# Side-chain swaps in a minibinder against bacterial RadC

The target is the bacterial DNA repair protein RadC.

Target sequence: METSHQETETTDLLNRYRNTRCKVCLIRENDPLPLIRINSPEKVYRLVKDELASSDRETMLSIMLDTGLHLIGIETVAIGSLNVCGSTASEIFKSAILTNAACIILAHNHPSGNLEPSSEDVAFTNNLIKCGKLLGIRVHDHLIVSSKGFMSMDEHGLINL

Starting binder: NIEEEFNELRDKFLDRLIEFVYEEDDDVDDEEVEELYESATEIFKEIKTIAKNDESLKKQIEKIKKFLDKLEKVIQ

Predicted complex (target, then binder):
């Protein structure tokens, strides 16, 4: 079911979910959207690259998925200096619970375009994974994104799933 | 609005749970957490009574029950 027009539909859905720099993650139950299955980091990259690669500031997105890995919602969780602490983690999980997500994927950019994760990025992600185990909401991966590609923390063995 | 009250209790619980993780303390045996669970259970009981014959509230009830099941696992 994956075709080139699937990529266009993914971009359109991202634009629909992003209406503020605060929170965009609600999915209306009586306004169903086509199911978009996010089953690879390449699909995550295509979903978010236009927003993240063009951003002058560090921006973190939380991508919420159901048990079939279908997109439920996307939330902008931080802009500017990322506050990778408990309040950011709380916002991420509040949204995931509200949307009834089975799992989440994180993605952010570095304004320099550097794909190397900081030690803080990795530590934050591992703390989220620990919170997710307690809450029954898996943290699947964390991507760093640029115009030229992405870096997946899971593929590089940086996180303890 | 009773849904807003439940959302506020949920948010307080999440803040407290995440604080435990960041302090590297997995023990959530805390009087505040137990009080939040009891309050959320009481609100759920009221919502179920109101929504007994209202199909539009069934999905909200399912979300609340799923959250309460998660809460119970954490405090046990």

All structures and binding effects described here are computed, and experiments would be needed to confirm them.

## 1. L14D, D15Q, I18Y and Y22M

These swaps alter helix 1 of the starting binder, the first reference, which has no reliable placement on the target. Predicted binding is weaker. The variant also lacks a dependable pose, so contacts cannot explain the decline.

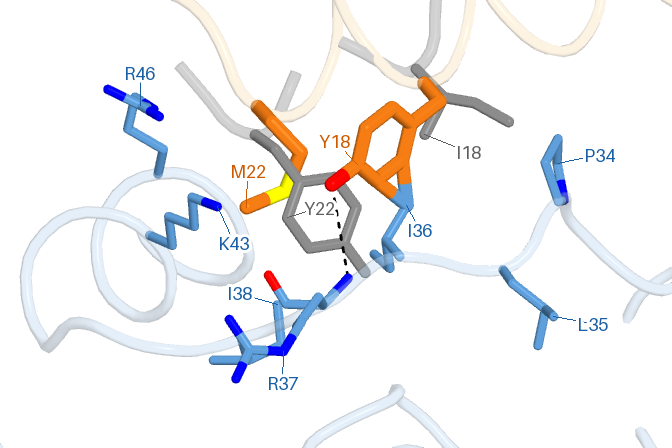
I18Y and Y22M near target I36, K43 and R46, with the old binder overlaid on the new pose (old side chains gray, new ones orange, target residues blue). The close-ups each come from a single predicted structure, whose polar contacts are dashed; some don't hold up in repeat predictions, and the text doesn't count them.

## 2. F67W

Binder F67, in helix 3, has no assignable contacts. Swapping it for tryptophan gives a better predicted binder, which becomes the reference. A defined pose emerges, with W67 lying against target I97 and L135 and hydrogen bonding to the L135 backbone. The indole probably anchors the helix by combining a broad nonpolar face with an NH donor that phenylalanine lacks.

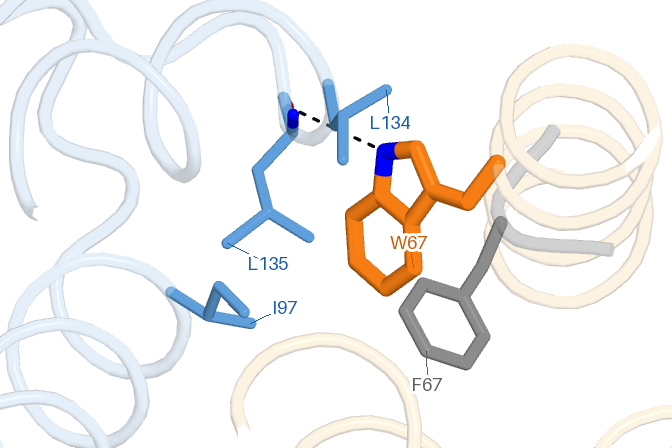
F67W beside target I97, L134 and L135, with the old binder overlaid on the new pose.

## 3. I18H

Binder I18, in helix 1, rests on target G86, A89, S90, F93 and C131. With histidine here, predicted binding is much weaker and the pose becomes uncertain. A polar ring is likely a poor match for this largely nonpolar surface.

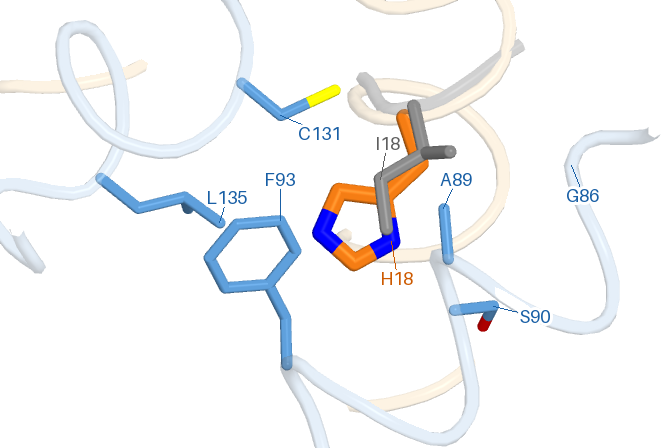
I18H, overlaid on the reference pose, with target G86, A89, S90, F93 and C131.

## 4. D11K, L17M, I18V and K70L

Along with I18, this variant replaces binder D11, which meets target K94; L17, which meets L134 and L135; and helix 3's K70, which touches L134 and hydrogen bonds to the K133 backbone. It is a far poorer predicted binder, with no reliable pose. Repulsion between the new K11 and target K94 may contribute, but no swap is isolated.

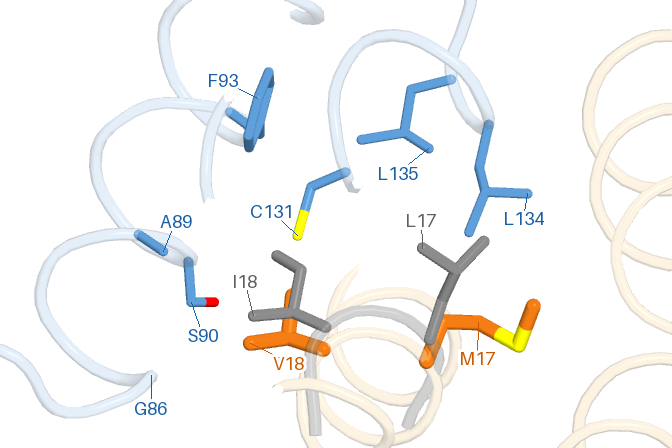
I18V and L17M, overlaid on the reference pose, with target F93, C131, L134 and L135.

## 5. R10M, D11E, L14I and L17V

In helix 1, R10 grazes target I97 and L98, D11 meets K94, L14 contacts K94, I97 and L135, and L17 contacts L134 and L135. Predicted binding is essentially unchanged, and the reference stands.

The pose shifts: M10 settles on target I97, E11 forms a salt bridge with K94, I14 trades L135 for S90 and F93, and V17 adds C131. Meanwhile, binder D15 loses its salt bridge to target K94, I18 leaves F93, and Y22 leaves G86. Gains and losses appear to cancel.

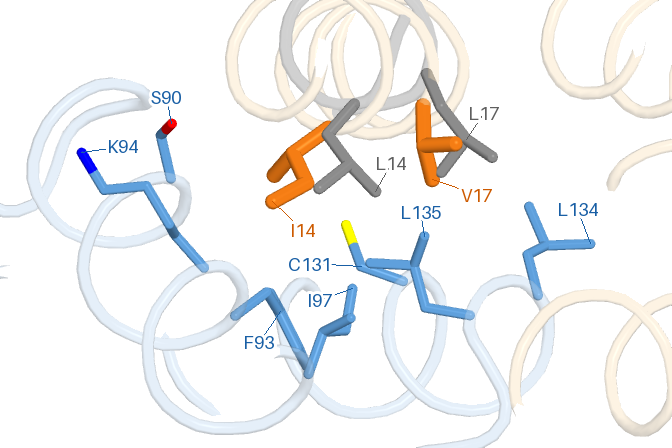
L14I and L17V with target S90, F93, K94, I97, C131, L134 and L135.

## 6. D11E

This swap alone lengthens the acidic binder residue that touches target K94. Predicted binding weakens, and the pose is no longer dependable. The contacts do not say why, but the salt bridge in variant 5 may have relied on the accompanying swaps.

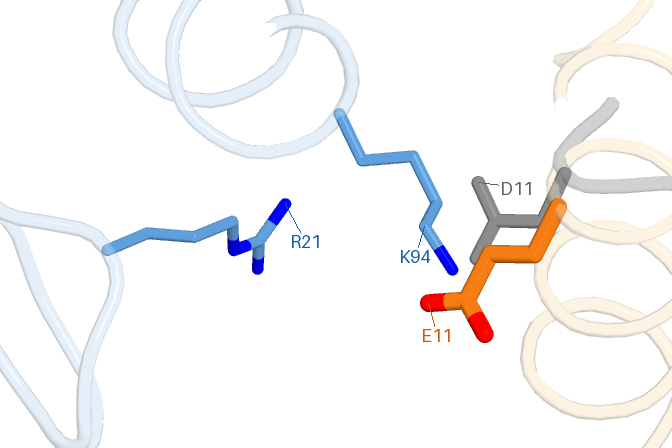
D11E with target R21 and K94.

## 7. Y22F

Binder Y22, in helix 1, lies against target G86, A89 and N127. Removing its hydroxyl makes predicted binding much stronger, and the variant becomes the reference. F22 keeps those partners and adds C85, F124 and C131. The plain ring probably nestles more readily into this mostly nonpolar site, with no polar tip to bury.

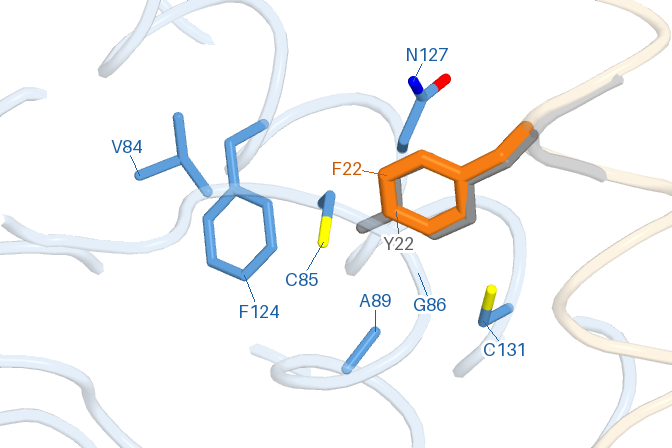
Y22F among target C85, G86, A89, F124, N127 and C131.

## 8. F22Y and L71F

These swaps restore the hydroxyl to binder F22 and enlarge helix 3's L71, which only brushes target L134. The result is a poorer predicted binder. Y22 loses target C131, F71 finds no lasting partner, and binder L17 leaves target L135. Variant 7 points to the hydroxyl as a likely cause, though F71 may add to the cost.

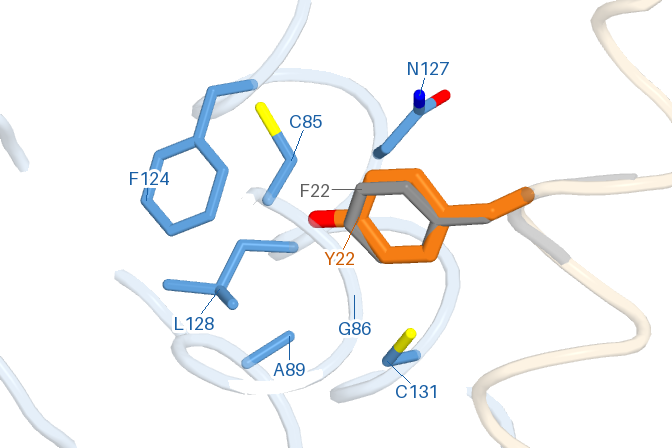
F22Y among target C85, G86, A89, F124, N127 and C131.

## 9. K63R and K70E

In helix 3, K63 skims target N100, while K70 contacts L134 and the K133 backbone. Predicted binding strengthens, so both swaps enter the reference. R63 lightly touches target I97, N100, A101 and I137, and E70 keeps L134 but gives up the hydrogen bond. Arginine's reach or a negative charge near target K133 could help, but their effects cannot be separated.

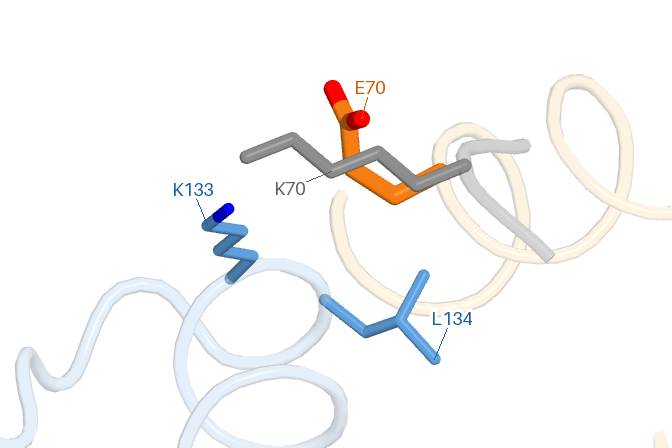
K70E beside target K133 and L134.

## 10. D15N and R63F

Binder D15, in helix 1, hydrogen bonds to target S90 and forms a salt bridge with K94, while R63 skirts the patch around N100. Replacing both leaves predicted binding far weaker. N15 merely grazes target S90, and F63 contacts only I97. Binder R10 gains target I97, but I18 loses C131. The missing salt bridge is a plausible cause, although F63 may share responsibility.

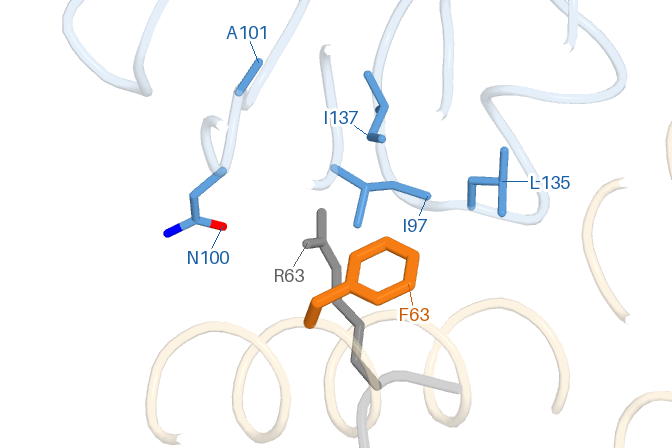
R63F with target I97, N100, A101, L135 and I137.

## 11. D15R

This swap reverses the charge of binder D15, the partner of target S90 and K94. The variant is a poorer predicted binder. R15 forms neither the hydrogen bond nor the salt bridge and only brushes S90, suggesting that this position needs a carboxylate.

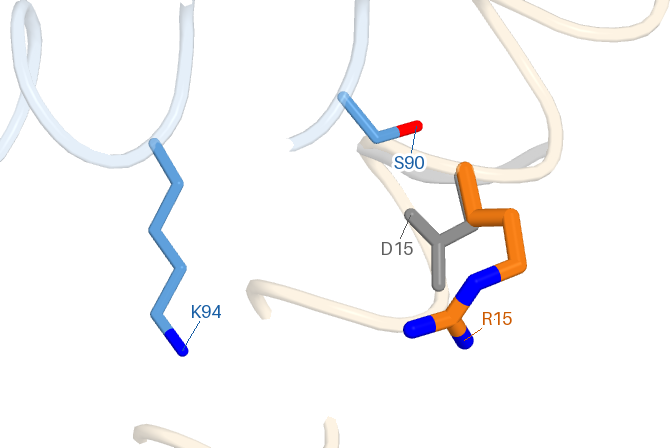
D15R beside target S90 and K94.

## 12. R63H

Histidine replaces binder R63, with its glancing contacts to target I97, N100, A101 and I137. Weaker binding is predicted. H63 has no persistent partner, and binder L14 loses target F93. A long, flexible, charged side chain may suit this edge better than a compact ring.

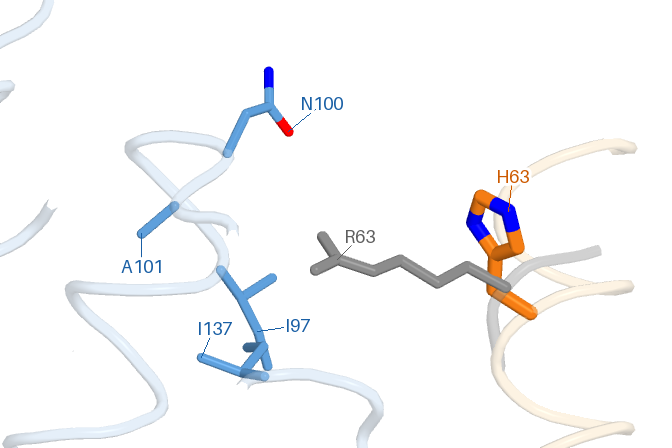
R63H near target I97, N100, A101 and I137.

## 13. D11N and V33L

Binder D11 touches target K94, while V33, in helix 2, makes no steady target contact. The pair yields a better predicted binder and is carried forward. N11 still meets K94, and L33 stays off the interface. Binder D25 now lies against target N127, while F22 loses C131. These small changes do not clearly explain the gain.

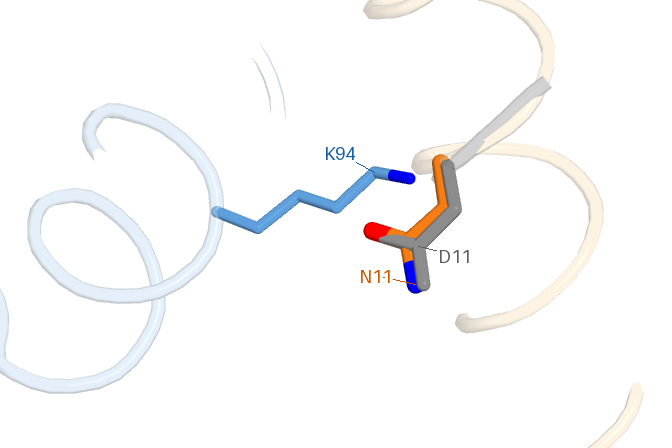
D11N beside target K94.

## 14. L14I, I18V, E38N and Q60K

Binder L14 contacts target F93, K94, I97 and L135, and I18 contacts G86, A89, S90, F93 and C131. Neither E38 (helix 2) nor Q60 (helix 3) has a lasting target partner. Predicted binding is stronger, and this variant becomes the reference.

I14 retains only target K94 and I97, V18 retains G86, A89 and C131, and binder L17 gains C131. N38 and K60 remain out of contact. Compact branched side chains may let helix 1 seat better, or the more positive net charge may matter. Both swaps in helix 1 also appeared in earlier variants that brought no gain, so context probably counts.

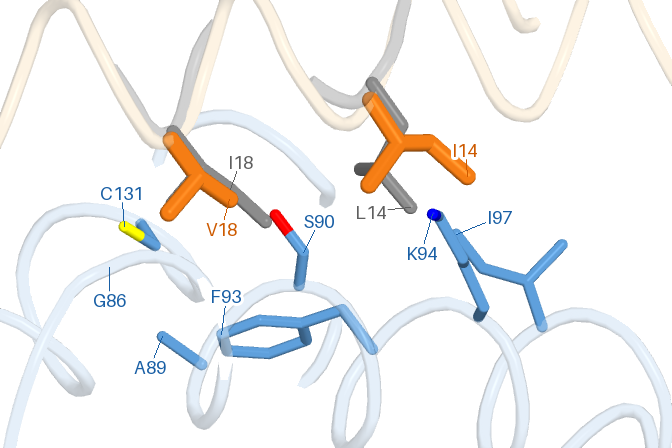
I18V and L14I with target G86, A89, S90, F93, K94, I97 and C131.

## 15. V18K and F22M

Binder V18 and F22 share target G86 and A89, with V18 also reaching C131 and F22 reaching C85, F124 and N127. Swapping both makes a much poorer predicted binder without a trustworthy pose. Burying a charge and removing the aromatic ring could each disrupt this nonpolar patch.

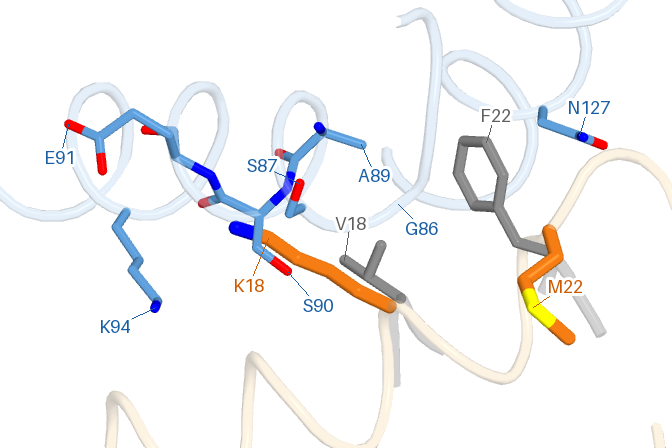
F22M and V18K, overlaid on the reference pose, with target G86, A89, S90 and N127.

## 16. R63F and E70D

Binder R63 now grazes target I97, N100, L135 and I137, and E70 rests on L134. After these swaps, predicted binding is far weaker and no reliable pose remains. A ring at position 63 again accompanies a loss, though the shorter D70 might also fall short of L134.

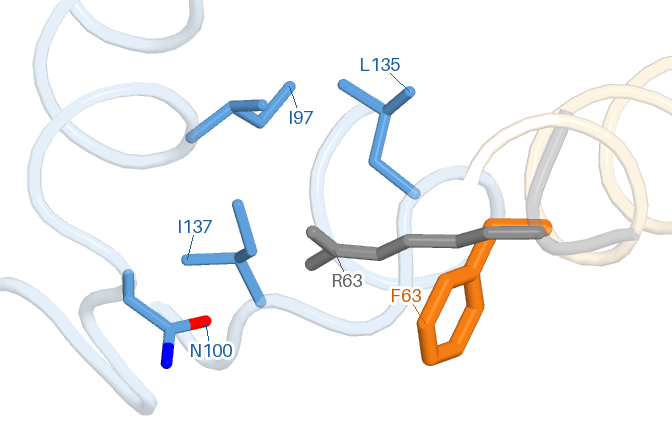
R63F, overlaid on the reference pose, with target I97, N100, L135 and I137.

## 17. F22Y and E70Y

Tyrosine replaces both binder F22, seated by target A89 and F124, and E70, against target L134. Predicted binding becomes much weaker, and the placement is uncertain. The hydroxyl at position 22 is again a likely liability, while the effect of Y70 is unresolved.

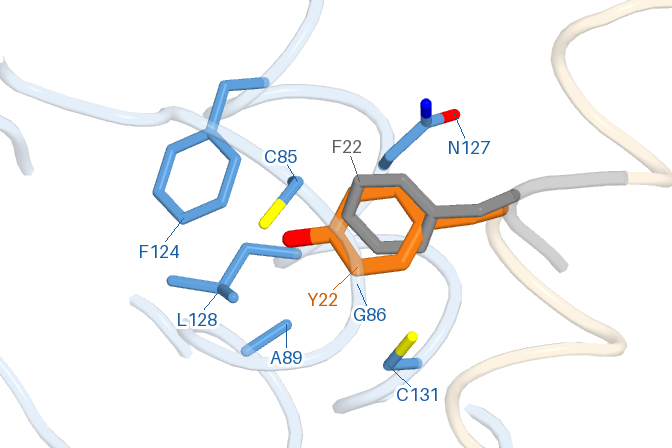
F22Y, overlaid on the reference pose, with target C85, G86, A89, F124 and N127.

## The final design and what RadC favors

Variant 14 is the best overall, with a confidently modelled interface and far stronger predicted binding than the start. It carries D11N, L14I, I18V, Y22F, V33L, E38N, Q60K, K63R, F67W and K70E.

Final binder: NIEEEFNELRNKFIDRLVEFVFEEDDDVDDEELEELYNSATEIFKEIKTIAKNDESLKKKIERIKKWLDELEKVIQ

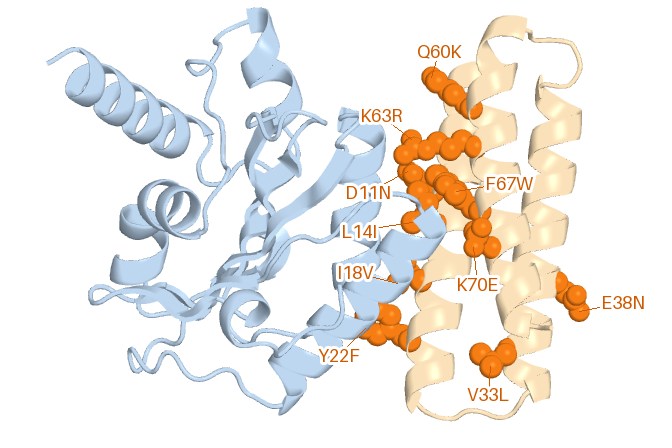
The final complex, with the target pale blue, the binder pale orange and side chains that differ from the start as orange spheres.

The predictions favor a nonpolar face on binder helix 1. F22 fills the site by target C85, A89 and F124, while aliphatic I14, L17, V18 and V21 cover a surface that includes target A89, I97, C131, L134 and L135. Alongside, binder D15 supplies a carboxylate for target S90 and K94, N11 touches K94, R10 meets I97, and D25 hydrogen bonds to N127.

On helix 3, the predictions favor W67, which combines nonpolar packing with a hydrogen bond to the target L135 backbone. Long, charged R63 and E70 flank it.

At binder positions, they disfavor a hydroxyl on the ring at 22, polar or charged side chains at 18, loss of the acid at 15, rings at 63 and glutamate introduced alone at 11. The value of the swaps at 33, 38 and 60, away from the interface, remains unresolved.